# Fitting a minibinder to holo-[acyl-carrier-protein] synthase

A phenylalanine lay near the middle of the site studied here on holo-[acyl-carrier-protein] synthase, among largely hydrophobic strands bordered by a loop bearing two glutamates. The binder was a protein of 83 residues.

Target sequence: MIQGIGVDIIKIERIKKAIERSGKGFIDRVFTIGEQNYCLSMKNKFQHFAVRFAAKEAVLKTFGLGWNSISWKSIEVVNDENGSPMVILHGKIKTVSPGKMFISLSHFEEYAIAFVILEKS

Starting binder: KKQYITLTVEDVDDDDVVVIDVVLDDDNDRVVVVITYPNGSKKVITVNGPPTPEGILALLKSLIKYFLRRGLKNLIIRVRIRN

The two are predicted to dock like this:
Amino acid sequence: MIQGIGVDIIKIERIKKAIERSGKGFIDRVFTIGEQNYCLSMKNKFQHFAVRFAAKEAVLKTFGLGWNSISWKSIEVVNDENGSPMVILHGKIKTVSPGKMFISLSHFEEYAIAFVILEKS
Amino acid sequence: KKQYITLTVEDVDDDDVVVIDVVLDDDNDRVVVVITYPNGSKKVITVNGPPTPEGILALLKSLIKYFLRRGLKNLIIRVRIRN
């Protein structure tokens, strides 16, 4: 049974500008080391950072939560053995994850888009 | 007793808003989409078959890309579970 759905859309340029303005400060605050290593190895690095940023927003929307007391790094996007994206939850938010999360990352023109569905049992 | 799950995808601009209501109708094995355009007109799309995560992801992705492609950046997506 679907228990929650989250969607987020951002312009890739916004993430690019945040990274260029703040450098490692922004990157280290928002992304895990694993996420950073993955994105920085890619030619379209800003696109990959942007979809992960959108994914974290989408995950919070799935729970009906905001960034009040939740660290950005507590929501990590990784790729499974087939290259498909999946979400790993860390810290306190992990205890409120009662089911399976389905995630889809996409980019389209200047936008990065993330979709998350929480399914229980 | 109905459960409502509301998703909002918004651009910060208050320009033309497209409202996309997605009803997950498990009882009738279908997904009903009601699109409300800025001028108030509506379009209804019915997708037969059980509401699955994979199907809903594909549907939302298609709808969002369609409207972004047309320059409609202010989207409100509301998802309702009918049971």

The binder's helix lay across the target's strands, with Leu57, Leu60, Lys61 and Ile64 gathered around that phenylalanine, Phe115. Nothing was measured in a laboratory: structures and outcomes alike were computed. In each round, a script made replacements in the best binder so far, called the template.

## Round 1: P53I/I56K

Following P53I/I56K, the target was predicted to be bound less well than by the template, which was kept. Early in the binder's helix, Pro53 had touched target Phe102, Ile117 and Glu119, while Ile56 met target Ile2 and Ile117. The variant could not be placed reliably. A charge among isoleucines was a plausible cause, although either replacement could have contributed.

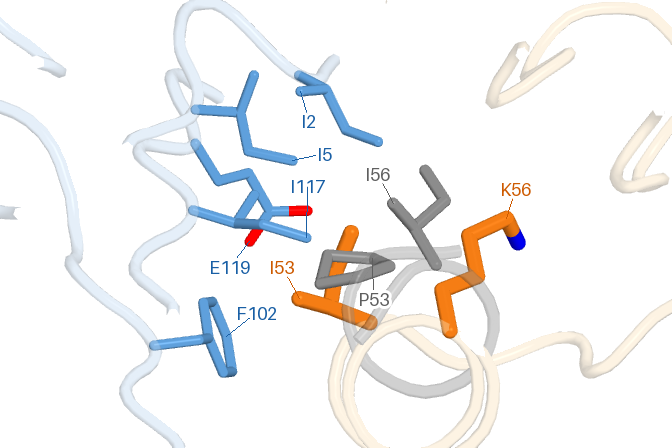
P53I/I56K near target Ile2, Phe102, Ile117 and Glu119, with old side chains gray, new ones orange and target residues blue. Throughout, dashed lines are the polar contacts of just the one model drawn; the text goes by what most predictions agree on, which may be fewer bonds.

## Round 2: L60A/K65A

Benchmarked against the template, L60A/K65A ranked far lower for predicted binding and was dropped. From the helix, Leu60 had rested on target Phe115, and Lys65 had hydrogen-bonded to target Ser106 and touched Phe108. No dependable arrangement emerged, perhaps because alanine was too short for either role.

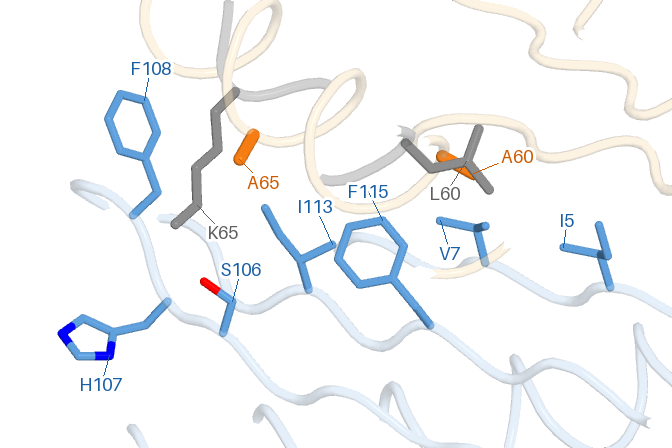
L60A/K65A laid onto the template's pose, near target Ser106, Phe108 and Phe115.

## Round 3: P53K/I64Y

Swapped into the template, P53K/I64Y severely impaired modelled binding and was rejected. The replacements removed the helix proline beside target Phe102 and the isoleucine against target Phe115. The variant's position was uncertain, but a long, charged lysine or a bulky tyrosine may have disturbed the close fit.

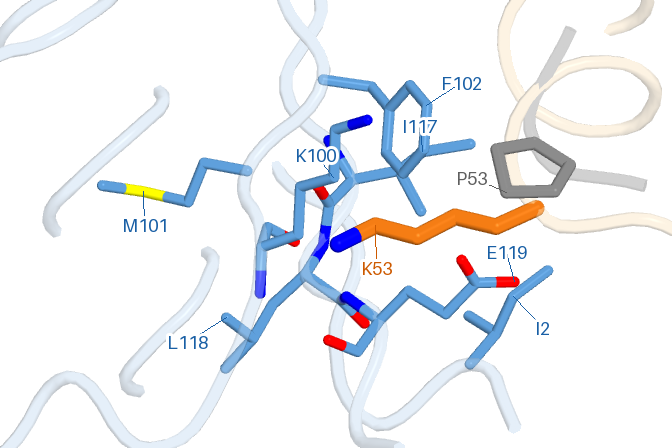
P53K laid onto the template's pose, near target Phe102, Ile117 and Glu119.

## Round 4: I81V

Against the target, I81V was predicted to perform better than the template, and it became the new one. In the binder's fifth strand, Ile81 had only grazed target Ile2, whereas Val81 packed against target Ile5. The binder shifted: its Gln3 gained a hydrogen bond to the backbone of target Ile2 and its Leu57 reached target Ile103, while its Val9 left target Ile9. Removing one methyl group apparently allowed a better seating.

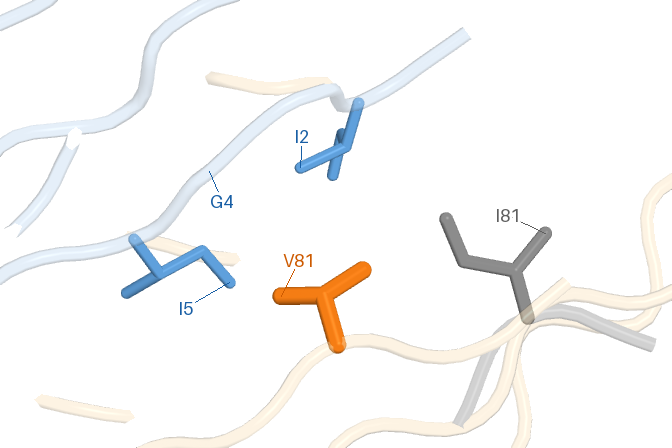
I81V near target Ile2, Gly4 and Ile5, with the old binder laid onto the new pose.

## Round 5: V31I/K73R

Following V31I/K73R, stronger binding was predicted, and both replacements entered the template. Position 31, in the third strand, made no lasting target contact in either form. In a binder loop, Lys73 had brushed target Tyr111, but Arg73 lay against it and formed salt bridges with target Glu109 and Glu110. Arginine's broad, positively charged tip suits carboxylates and aromatic rings, making it the likelier contributor, though it was not tested alone.

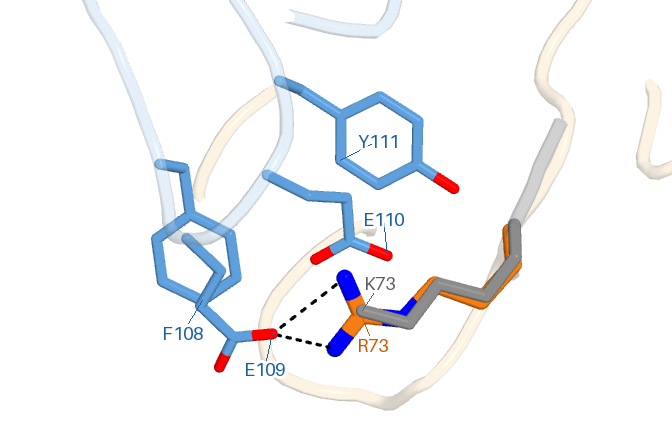
K73R beside target Glu109, Glu110 and Tyr111.

## Round 6: P53K/E54L

Benchmarked against the template, P53K/E54L ranked far lower for computed binding and was discarded. In the helix, Lys53 kept proline's contact with target Phe102 but exchanged Glu119 for Ile117, and Leu54 lost the glutamate's contact with Phe102. The binder moved, pulling its Gln3 off target Ile2. Lysine had now appeared at position 53 in two poor variants, suggesting a mismatch.

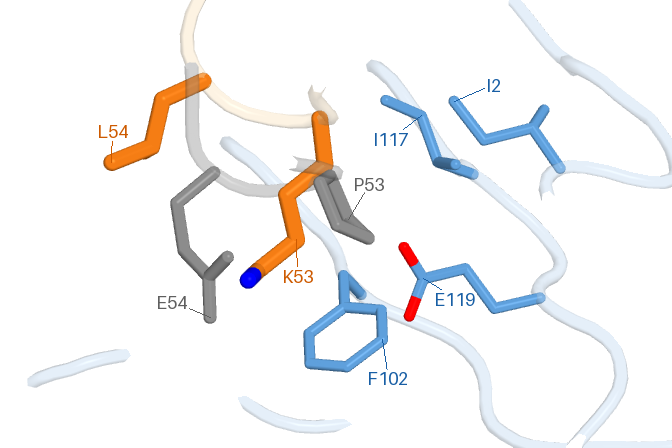
P53K/E54L near target Phe102, Ile117 and Glu119.

## Round 7: I20V/P53A

Swapped into the template, I20V/P53A scarcely altered predicted binding and was not retained. Neither side chain at position 20, in the second strand, held a target contact. Ala53 still touched target Phe102, though no longer Glu119. Small size thus seemed more important here than the proline ring itself.

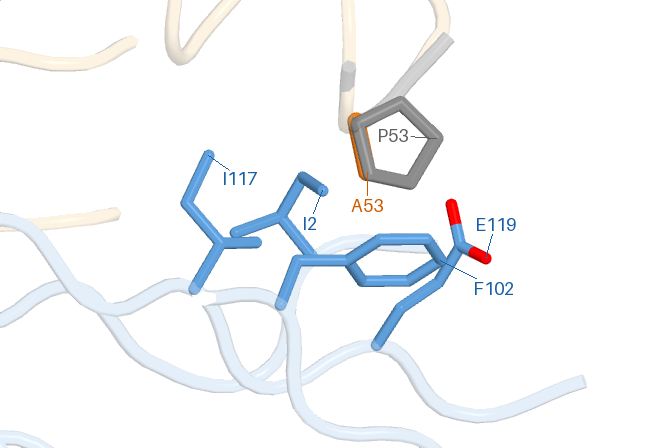
P53A near target Phe102 and Glu119.

## Round 8: L75I/I77V

Against the target, L75I/I77V was expected to outperform the template and was carried forward. Both positions lay in the fifth strand. Ile75 preserved leucine's contact with target Ile9, while Val77 stayed on target Val7 but gave up Ile9. The contacts did not explain the gain, although β-branched residues favor strands, and the pair may have fitted more neatly.

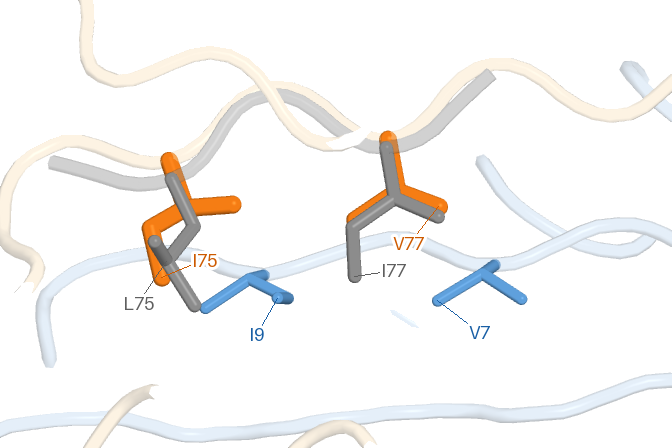
L75I/I77V facing target Val7 and Ile9.

## Round 9: L57H/K65H

Following L57H/K65H, much weaker binding was predicted, so the template stood. In the helix, His57 kept leucine's contacts with target Phe102, Ile103, Ser104, Phe115 and Ile117, adding a hydrogen bond to the Phe102 backbone. His65 still hydrogen-bonded to target Ser106 and also touched Phe108, but binder Arg73 lost target Glu110. Burying a polar ring in place of Leu57 may have cost more than the new bond repaid.

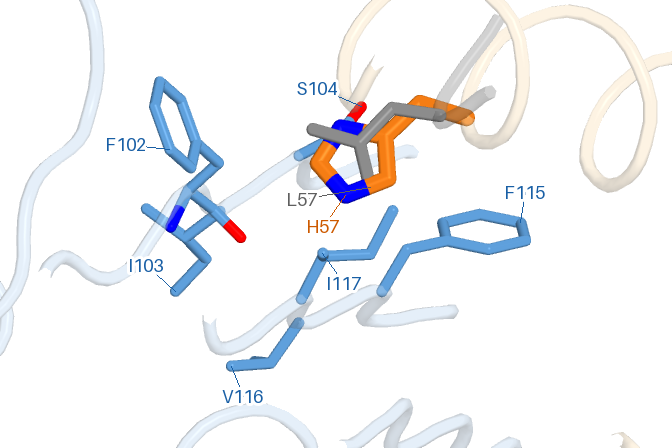
L57H among target Phe102, Ser104, Phe115 and Ile117.

## Round 10: K61S/L68K

Benchmarked against the template, K61S/L68K ranked far lower for predicted binding and was set aside. Along the helix, Lys61 had hydrogen-bonded to target Ser104 and lain against Phe115, while Leu68 met target Phe108 and Tyr111. No trustworthy complex resulted. Serine probably lacked the reach, and lysine brought charge to an aromatic patch.

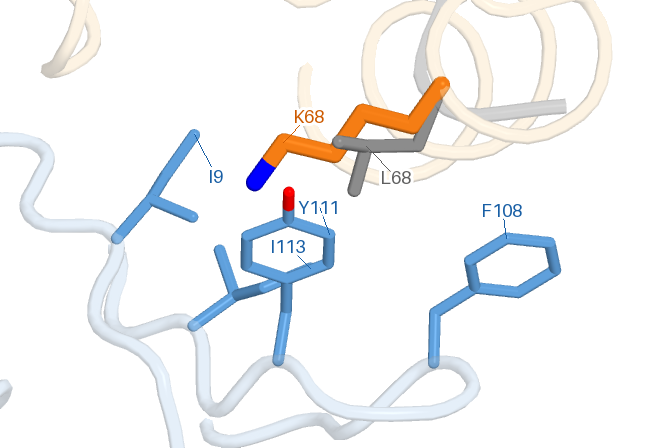
L68K laid onto the template's pose, near target Phe108 and Tyr111.

## Round 11: L24Y/K65L

Swapped into the template, L24Y/K65L greatly impaired computed binding and was rejected. In the second strand, Tyr24 lost leucine's faint contact with target Ile2. In the helix, Leu65 could not hydrogen-bond to target Ser106 and merely skimmed it. The binder shifted, separating its Leu60 from target Phe115. The missing bond may have mattered, yet the poor His65 variant had kept it.

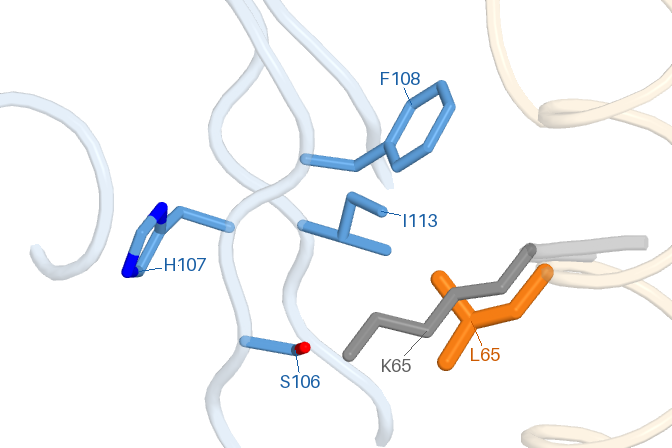
K65L near target Ser106, Phe108 and Ile113.

## Round 12: K61R/V79F

Against the target, K61R/V79F was predicted to perform far worse than the template and was dropped. In the helix, Arg61 reproduced lysine's contacts with target Ser104 and Phe115. In the fifth strand, Val79 had met target Ile5 and Val7, whereas Phe79 spread along target Ile2 through Ile5. Binder Gln3 and Ile56 both left target Ile2, suggesting that the large ring displaced the binder.

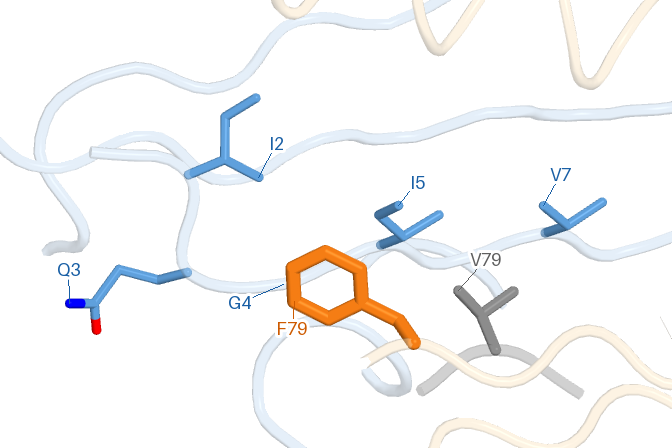
V79F beside target Ile2, Gln3, Gly4, Ile5 and Val7.

## Round 13: E54N

Following E54N, the target was predicted to be bound about as well as by the template, which remained unchanged. The helix residue Glu54 had leaned on target Phe102, which the shorter asparagine hardly reached. Neither that contact nor the negative charge appeared important.

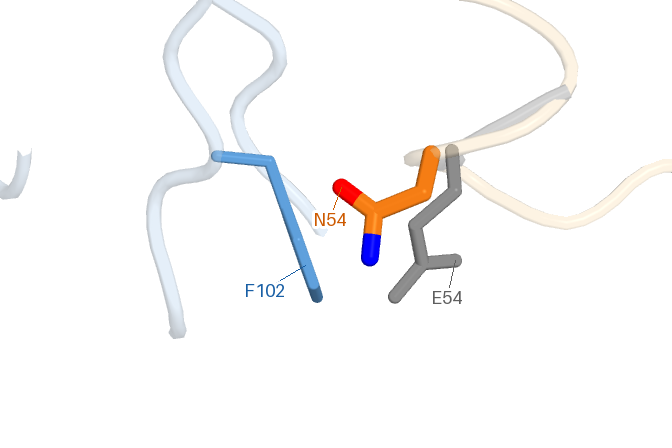
E54N beside target Phe102.

## Round 14: N39D/N83S

Benchmarked against the template, N39D/N83S ranked about equally for modelled binding and was not adopted. Loop position 39 had no persistent target contact before or after. At the binder's C-terminus, serine loosened asparagine's contact with target Met1. These peripheral positions seemed tolerant of small polar substitutes.

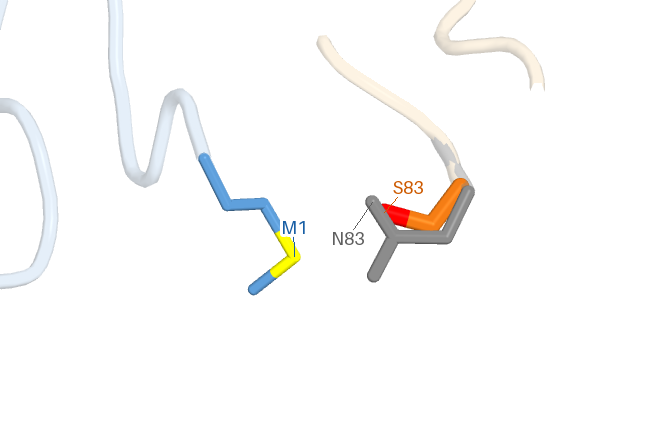
N83S beside target Met1.

## Round 15: Q3L/R69K

Swapped into the template, Q3L/R69K sharply impaired predicted binding and was discarded. In the first strand, Gln3 had touched target Met1 and Ile2 and hydrogen-bonded to the latter's backbone; nonpolar Leu3 made only glancing contacts. In the helix, Lys69 kept arginine's contact with target Phe108, but binder Arg73 lost its salt bridges. Polar anchors thus vanished at both ends of the interface, which may explain the drop.

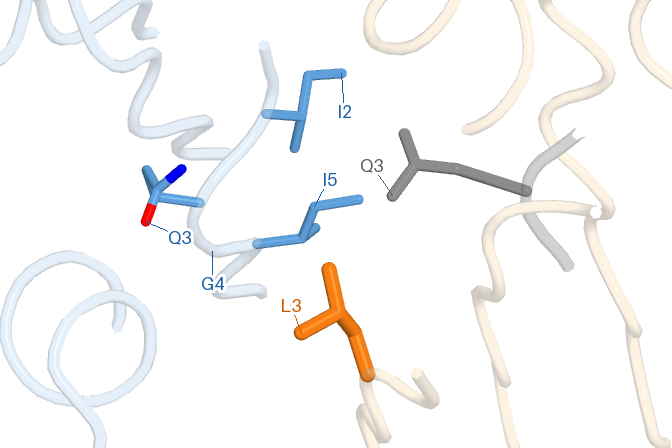
Q3L near target Ile2, Gln3 and Gly4, with the old binder laid onto the new pose.

## Round 16: R73Y

Against the target, R73Y was expected to perform far worse than the template, so arginine stayed. The loop's new tyrosine still met target Tyr111 but, being uncharged, formed no salt bridges with Glu109 or Glu110. The binder shifted, and its Gln3 left target Ile2. This lone replacement suggested that aromatic packing could not substitute for charge pairing.

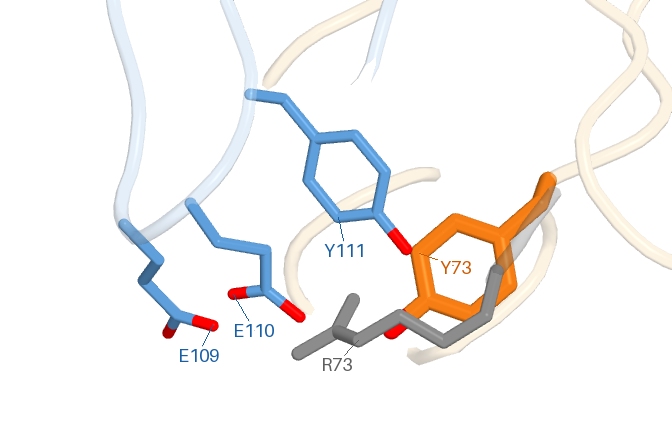
R73Y beside target Glu109, Glu110 and Tyr111.

## Round 17: L68N

Following L68N, far weaker binding was predicted, and the template was kept. Leu68, late in the helix, had nestled against target Phe108 and Tyr111; with asparagine, no convincing placement was found. Consistent with the earlier lysine variant, these rings appeared to need a nonpolar partner.

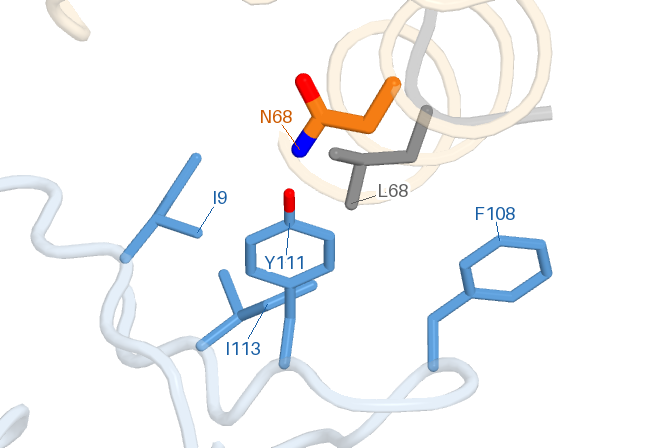
L68N laid onto the template's pose, near target Phe108 and Tyr111.

## Round 18: D14T

Benchmarked against the template, D14T ranked higher for predicted binding and became the new template. Neither aspartate nor threonine maintained a target contact from this binder loop. Removing a charge from an acidic stretch might have helped the fold, but the interface offered no explanation.

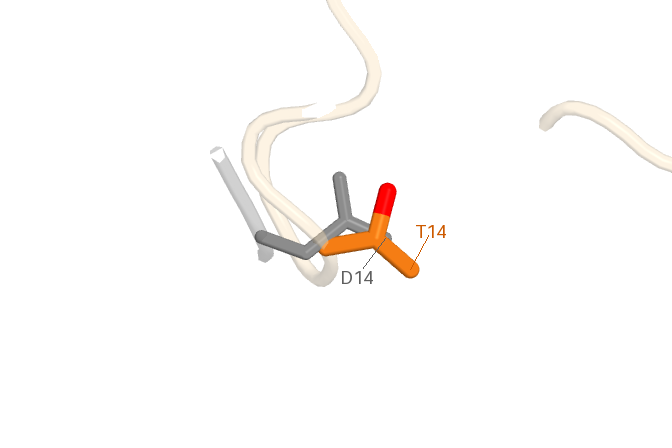
D14T, with no target residue close enough to be drawn.

## Round 19: P53F/N83L

Swapped into the template, P53F/N83L strongly impaired computed binding and was rejected. In the helix, Phe53 added target Met1, Ile2 and Ile117 to proline's contacts, while terminal Leu83 pressed on Met1, which asparagine had only brushed in this template. Binder Ile56, however, lost target Ile2. The larger side chains may have crowded this corner.

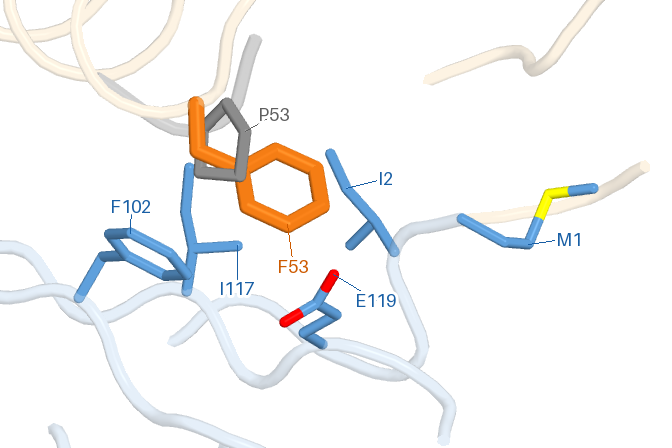
P53F among target Met1, Ile2, Phe102, Ile117 and Glu119.

## What the predictions favored

The best design came from round 18 and carried D14T/V31I/K73R/L75I/I77V/I81V. It ranked far above the starting binder for predicted binding, and its interface was modelled with confidence.

Final binder: KKQYITLTVEDVDTDDVVVIDVVLDDDNDRIVVVITYPNGSKKVITVNGPPTPEGILALLKSLIKYFLRRGLRNIIVRVRVRN

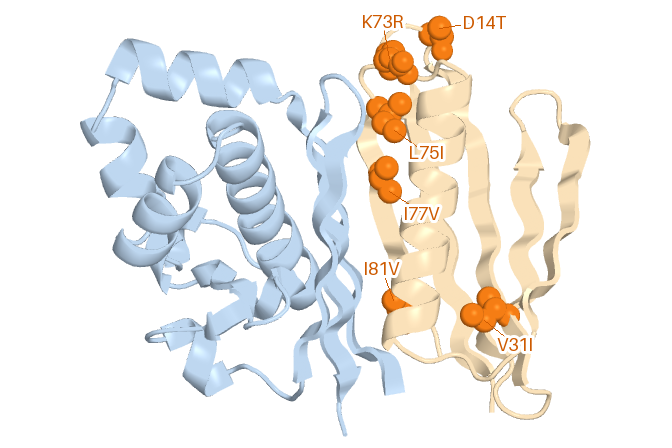
The final complex, with the target pale blue, the binder pale orange and side chains differing from the start as orange spheres.

The predictions favored an aliphatic helix face: binder Ile56, Leu57, Leu60 and Ile64 over the target patch around Phe115 and Ile117, and Leu68 against target Phe108 and Tyr111. Beside it, they favored compact β-branched residues at binder positions 75, 77, 79 and 81, along target Ile9, Val7 and Ile5.

Polar groups completed the preferred interface. Binder Arg73 paired with target Glu109 and Glu110, binder Lys61 and Lys65 reached target Ser104 and Ser106, and binder Gln3 bonded to the backbone of target Ile2.

The predictions argued against polar residues on the hydrophobic face, loss of those polar anchors, and bulk at binder positions 53 and 79, even where it added contacts. The evidence was most direct for Leu68, Arg73 and Val81, each examined by a single replacement; the other preferences were inferred from paired replacements.